Scientist: The surface this nanobody covers is a group of helices and adjoining loops on a ribbon-helix-helix domain-containing protein from Nisaea sp. Both chains are numbered sequentially, so the nanobody has no special antibody numbering.

The target sequence is MPQMQSRDRSRKNVFVGPRRTSVSLEIQVWDALDDVCFREEVTLDEICSDINRRRLSSSMSSSLRMFLLIYYRYMAEVLQRQRRTRPSGLAQRRQTLFPSAYDVALDRFAAEQRAHLDKA

The starting nanobody is QVQLVESGGGLVQVGGSLRLSCVVSGSDFSRKRVGWYRQAPGKRREMVADISRDGITGYAGSVKGRFTISRDNAKKTSYLQMNNVKPEDTGVYYCRLGVGSGYWGQGTQVTVSS

Predicted structure:
Amino acid sequence: MPQMQSRDRSRKNVFVGPRRTSVSLEIQVWDALDDVCFREEVTLDEICSDINRRRLSSSMSSSLRMFLLIYYRYMAEVLQRQRRTRPSGLAQRRQTLFPSAYDVALDRFAAEQRAHLDKA
Amino acid sequence: QVQLVESGGGLVQVGGSLRLSCVVSGSDFSRKRVGWYRQAPGKRREMVADISRDGITGYAGSVKGRFTISRDNAKKTSYLQMNNVKPEDTGVYYCRLGVGSGYWGQGTQVTVSS
């Protein structure tokens, strides 16, 4: 297995609520966030603001990684359902998701944050 | 700063038509997705239709073929044309700008009667 760019990190300033903060993430995580931005028609600052409103004790970096995991796991669920219904699934790739995968992932992230907190 | 005002709700007979409007102020409307949602008493709010900034539409299965979402970026307005309405279309209709936290209107009541 090759390497390598996957271990590199990049630091970016983002809005966390009303203030800017520095976040360091792996290049692939930044790439995944860019893909979400394109697909969901949001900006990086909007993602960070939405995550900040819902995170409780986890860091911004940890929260962004967890959100991405939840988002892509949900996308996999959607694709599995589409395969089961036997449409030409490729024809639906440009359609908006319904409900939005972004909103589903934010709700699931918030629920996981609360479940963690309930265990004082 | 951002405001969304829905209008056009009211009483409509089964099989009739109604057109809802959502006027947006204080936002970069043309760059954001618009959604229409509804909530019947005792039920969860559900997405009915959405439209991307490029005009690509999506519909809930229960309204596909009967409802049409559109947008007019010059007027910062989205429309939901409701045709052949059914009793189950009764509820409060909300427009939404963006996703995530987004921006929401206060809603307009639609009541379908026979």

What is that surface like?

Colleague: It is rich in acidic residues, including the target's E40, E41, E46, D50 and D103. Its R53 and R54 add positive charge, while L97, F98 and Y102 offer nonpolar surface. The structures and outcomes here are all computed, with changes in binding judged from a model's view of the interface and never measured in a lab.

Scientist: Each step makes substitutions in the parent, the best design so far. What does R53Y do in the nanobody's CDR2?

Colleague: The model makes it less likely to bind. The nanobody's R53 lies against the target's E41, whereas the tyrosine variant has no reliable placement. Losing a positive charge beside a glutamate is a plausible cause, and the arginine stays.

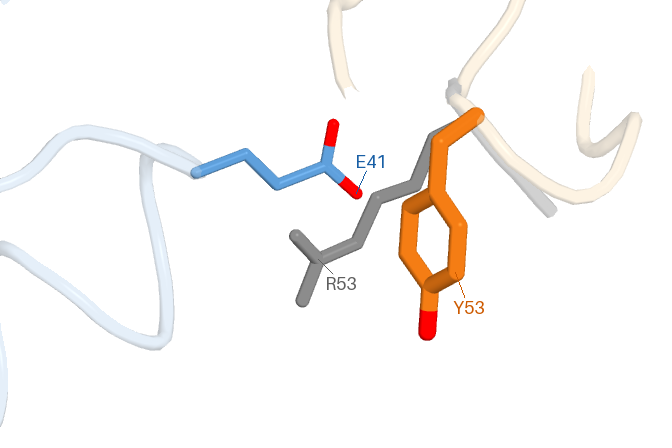
R53Y is overlaid on the parent's pose near target E41, with the old side chain gray, the new one orange and target residues blue. The close-ups each come from a single predicted structure, whose polar contacts are dashed; the text follows the consensus of the predictions, so the two can differ.

Scientist: What about S30R/T57Q, in CDR1 and CDR2?

Colleague: That pair is more likely to bind, by the model, and becomes the parent. Position 30 makes no consistent contact before or after, and position 57 trades a faint touch on the target's T96 for one on Q95. These contacts don't explain the gain, and neither substitution can take the credit alone.

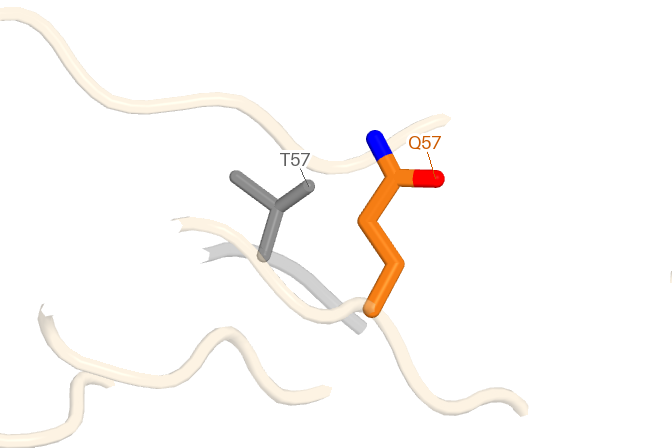
T57Q is shown with no target residue close enough to draw.

Scientist: And R31H in CDR1?

Colleague: Predicted binding becomes far less likely. R31 only grazes the target's E41, yet with histidine the model cannot settle on a complex. So light a contact hardly explains it, though the arginine may offer general attraction to the acidic surface. R31 is kept.

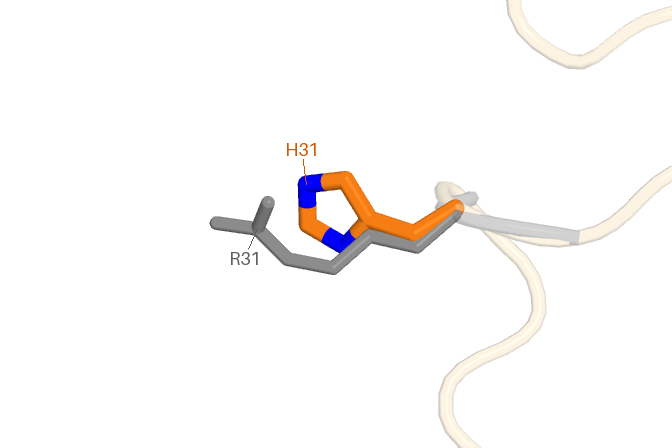
R31H is overlaid on the parent's pose, with no target residue near enough to draw.

Scientist: How does D28L/Q57T fare, in CDR1 and CDR2?

Colleague: It is much less likely to bind in the model, so the parent stands. D28 has no lasting contact, Q57 just brushes the target's Q95, and the variant's position is uncertain. The contacts offer no clear cause, and restoring the threonine can't be separated from adding the leucine.

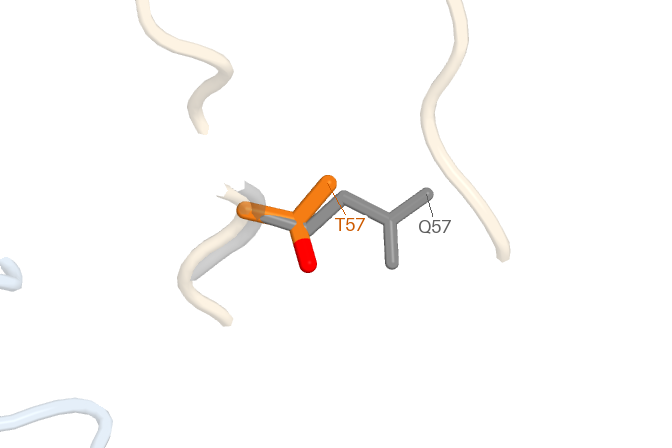
Q57T is superposed on the parent's pose, with no target residue in drawing range.

Scientist: Take Y59M/V99Y, in CDR2 and CDR3.

Colleague: The model rates this far less likely to bind, and it is dropped. Y59 lightly touches the target's Q95 and F98, and V99 rests against its Y102. No dependable pose remains. A tyrosine may be too large for the valine's space, but the methionine could also be responsible.

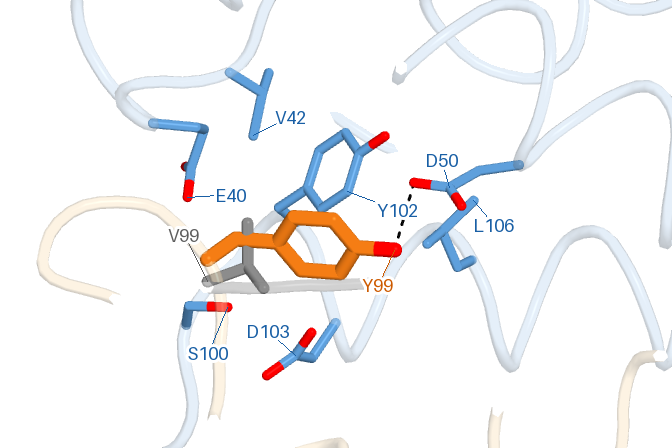
V99Y is shown among target E40, V42, D50, S100, Y102, D103 and L106.

Scientist: What happens with G58Y/G100L, also in CDR2 and CDR3?

Colleague: The predicted chance of binding falls steeply, and both glycines stay. G58 skims the target's Q95 and F98, while G100 hydrogen bonds through its backbone to the target's D103. The variant has no convincing placement. Glycine allows close approach and unusual backbone angles, so bulk at either site could interfere.

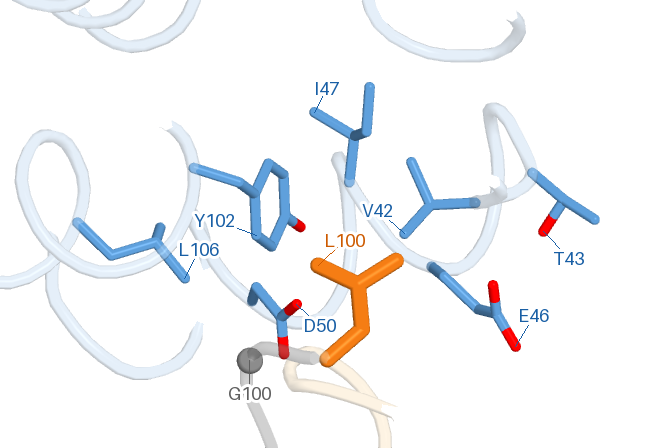
G100L is overlaid on the parent's pose near target V42, T43, E46, I47, D50, Y102 and L106.

Scientist: What does S101H do in CDR3?

Colleague: It leaves the nanobody far less likely to bind, by the model, and is discarded. The serine hydrogen bonds to the target's D50 and R53, and its backbone also bonds to that D50. With histidine the model finds no secure arrangement, perhaps because the ring cannot fit where the small hydroxyl does.

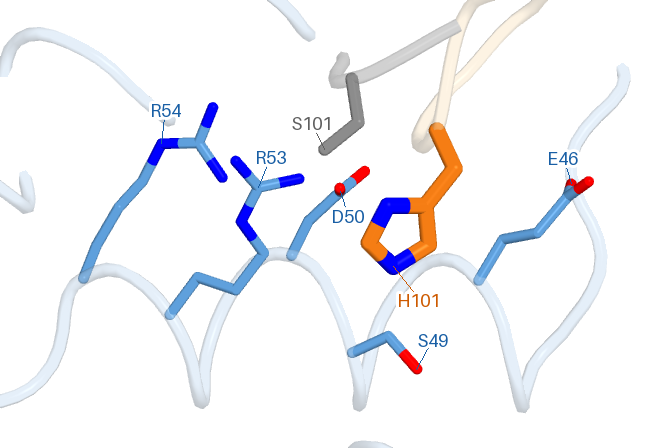
S101H is placed on the parent's pose beside target E46, S49, D50, R53 and R54.

Scientist: And Y59M/R96H, in CDR2 and CDR3?

Colleague: Binding is much less likely in the prediction, so the parent is unchanged. The nanobody's R96 forms a salt bridge with the target's D103, which a shorter, mostly neutral histidine would struggle to replace. The variant can't be placed with confidence. Y59M again removes the ring near the target's Q95 and F98, so the blame is unresolved.

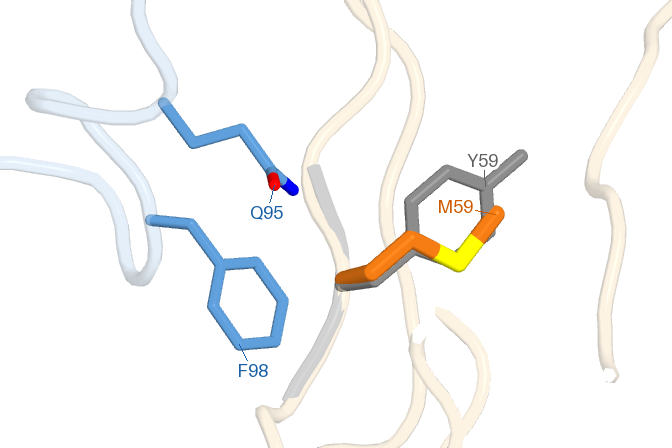
Y59M is overlaid on the parent's pose next to target Q95 and F98.

Scientist: How about R53K in CDR2?

Colleague: By the model, it is far less likely to bind. In this parent, the nanobody's R53 both lies against the target's E41 and forms a salt bridge with it. Lysine keeps the charge but yields no trustworthy pose. Since tyrosine also loses here, I infer that arginine's flat, hydrogen-bonding guanidinium group matters beyond its charge. It is retained.

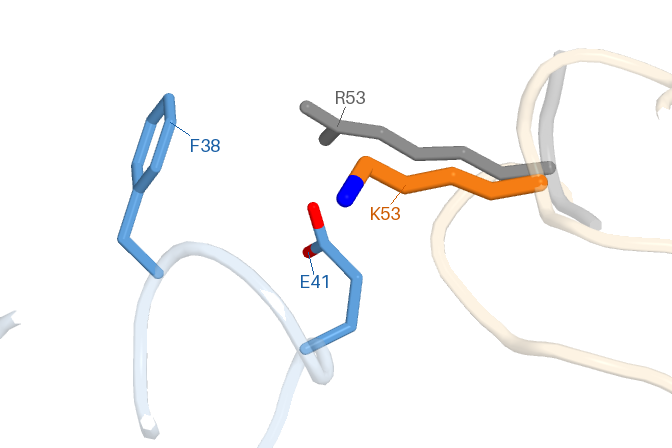
R53K is superposed on the parent's pose near target F38 and E41.

Scientist: What comes of R33E/G100S, in CDR1 and CDR3?

Colleague: The model finds binding far less likely, and neither is kept. R33 has no stable contact in this parent, G100 has its backbone bond to the target's D103, and the variant lacks a settled pose. Glutamate might be repelled by the acidic surface, or even serine might crowd position 100.

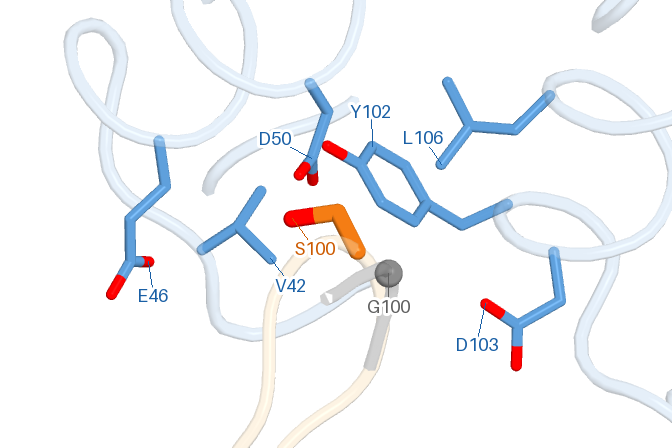
G100S is overlaid on the parent's pose among target V42, E46, D50, Y102, D103 and L106.

Scientist: Consider D50E/R53Y, both in the nanobody's CDR2.

Colleague: That is less likely to bind, according to the model, and the parent stays. The pose moves, and the nanobody's position 50 loses its packing against the target's F98. Y53 lies against the target's E41 and makes a backbone hydrogen bond to it, but the salt bridge is gone. That fits a preference for arginine, although D50E may contribute.

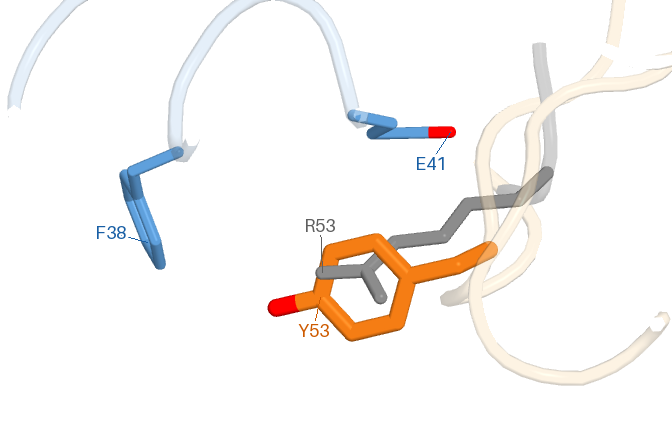
R53Y is shown with target F38 and E41.

Scientist: And D50E/S101D, in CDR2 and CDR3?

Colleague: This one is more likely to bind in the model and takes over as parent. The nanobody's E50 packs against the target's F98, as the aspartate did. D101 keeps the backbone bond to the target's D50 and replaces serine's side-chain hydrogen bonds with salt bridges to the target's R53 and R54. Elsewhere, the nanobody's R33 gains a hydrogen bond to the backbone of target R39.

Scientist: Doesn't that put an acid beside the target's D50?

Colleague: It does, but the neighboring arginines plausibly outweigh the repulsion. Still, S101D is not tested alone, so the gain belongs to the pair.

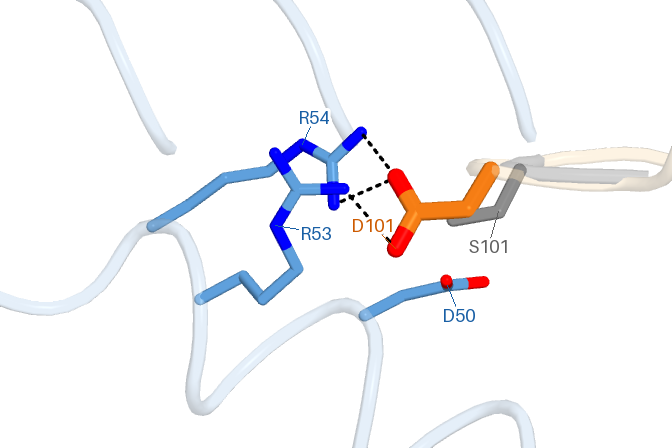
S101D is shown beside target D50, R53 and R54.

Scientist: What about S52A/D54I in CDR2?

Colleague: Its modelled likelihood of binding drops sharply, so it is set aside. A52 grazes the target's E41 as the serine does, and I54 adds a faint touch there where D54 has no regular contact. The nanobody's R33 even gains a salt bridge to the target's E40. The contacts don't account for the loss.

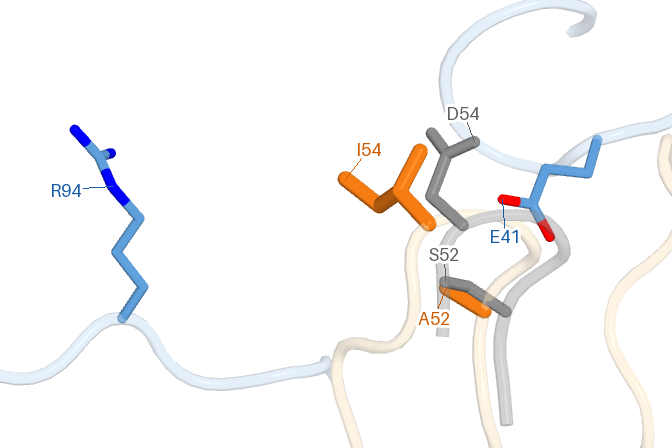
S52A and D54I are shown with target E41 and R94.

Scientist: How does R33S do in CDR1?

Colleague: The model judges it far less likely to bind, and R33 remains. In this parent the arginine bonds to the backbone of target R39, lies against E40 and E41, and holds E41 by a salt bridge and a backbone hydrogen bond. The serine variant has no clear placement, probably because it lacks the reach and charge for this acidic patch.

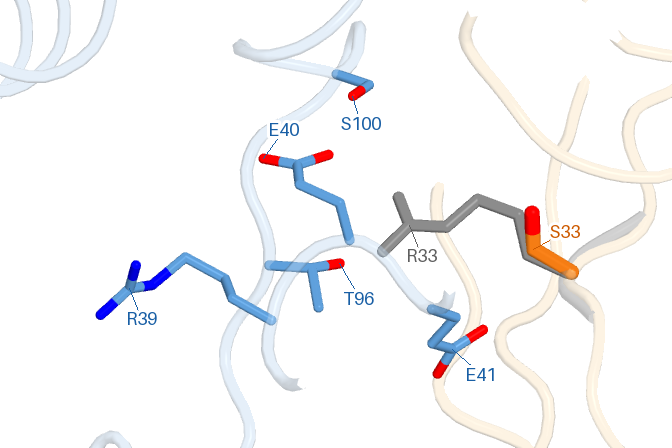
R33S is overlaid on the parent's pose near target R39, E40, E41, T96 and S100.

Scientist: And E50N/D101E, in CDR2 and CDR3?

Colleague: These make binding much less likely by the model, and neither carries forward. The nanobody's E50 rests on the target's F98, and D101 pairs with the target's R53 and R54, but the variant has no reliable pose. Glutamate keeps the charge at 101 and may simply be too long, which would fit the histidine result. E50N could equally be the cause.

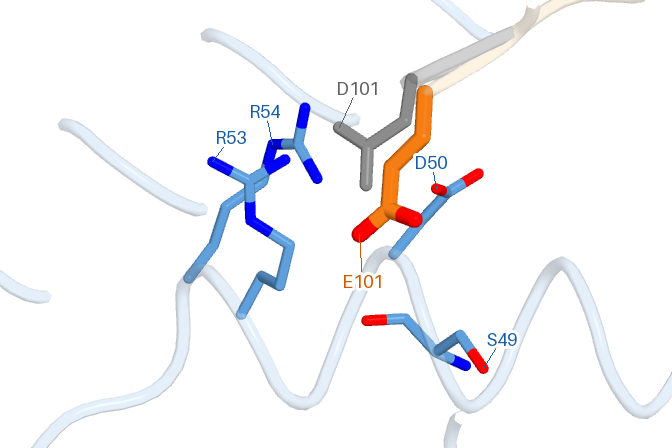
D101E is placed on the parent's pose beside target S49, D50, R53 and R54.

Scientist: What does K32R/S52T do, in CDR1 and CDR2?

Colleague: It is about as likely to bind as the parent, by the model, so the parent is kept. R32 preserves the lysine's salt bridge with the target's E46. T52 still brushes the target's E41 and now its T96 too. Either positive side chain seems workable at 32.

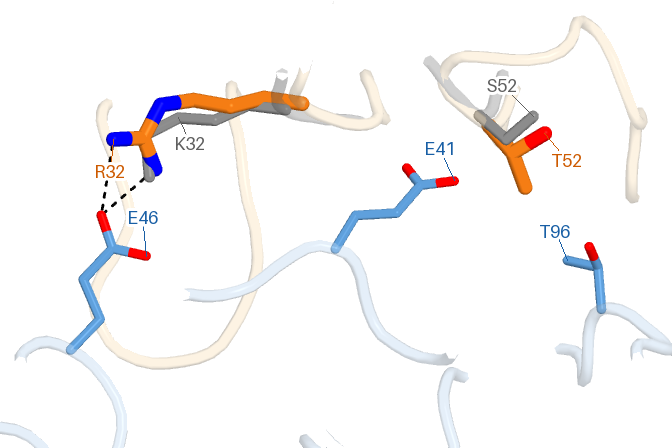
K32R and S52T are shown with target E41, E46 and T96.

Scientist: And S52K in CDR2?

Colleague: The nanobody becomes more likely to bind, the model says, and this is the new parent. Like the serine, K52 makes only glancing contact with the target's E41. However, the nanobody's R33 gains a salt bridge with the target's E40, and Y59 gains a backbone-to-backbone hydrogen bond with its Q95. The added charge may suit the acidic surroundings or subtly reseat the loop. The E40 bridge also appears with S52A/D54I, so it is no guarantee of improvement.

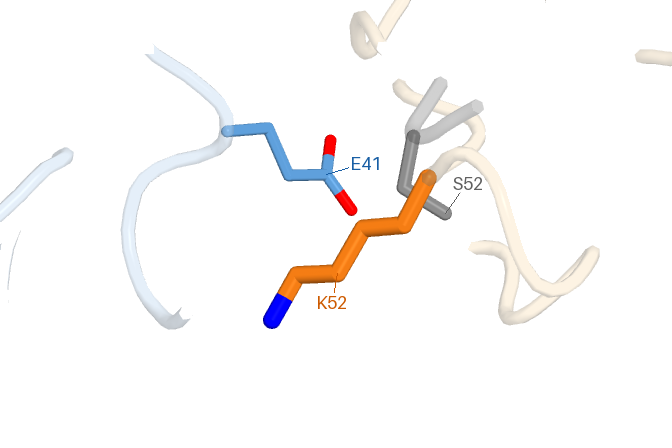
S52K is shown near target E41.

Scientist: Which design is best overall?

Colleague: The one carrying S30R/D50E/S52K/T57Q/S101D. By the model it is far more likely to bind than the starting nanobody, and its interface is predicted with confidence.

Its sequence is QVQLVESGGGLVQVGGSLRLSCVVSGSDFRRKRVGWYRQAPGKRREMVAEIKRDGIQGYAGSVKGRFTISRDNAKKTSYLQMNNVKPEDTGVYYCRLGVGDGYWGQGTQVTVSS

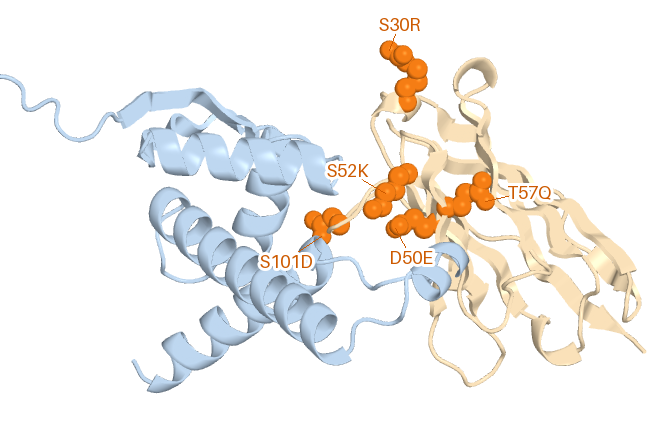
The whole final complex is shown with the target pale blue, the nanobody pale orange and the side chains that differ from the start as orange spheres.

Scientist: So what does this target want from a binder?

Colleague: The predictions favor positive side chains facing its acids. The nanobody's R33 pairs with target E40 and E41, and the nanobody's R53 pairs with E41 while bonding to the backbone of target F38. Lysine or arginine at 32 meets target E46, and R96 meets target D103. Arginine at 31 and lysine at 52 are also favored, despite little direct contact.

In CDR3, they favor a short polar residue at 101, where the best design's aspartate faces the target's R53 and R54. Beside it, G100 bonds to target D103 and V99 rests on target Y102. The nanobody's M47 and E50 pack against target L97, and Y59 makes backbone bonds with target Q95 and L97.

The clearest things to avoid in these predictions are replacing the nanobody's arginines at 31, 33 or 53, even with lysine at 53, and putting histidine at 101. Enlarging 99 or 100 and replacing Y59 or R96 also look risky, though that evidence comes only from paired substitutions.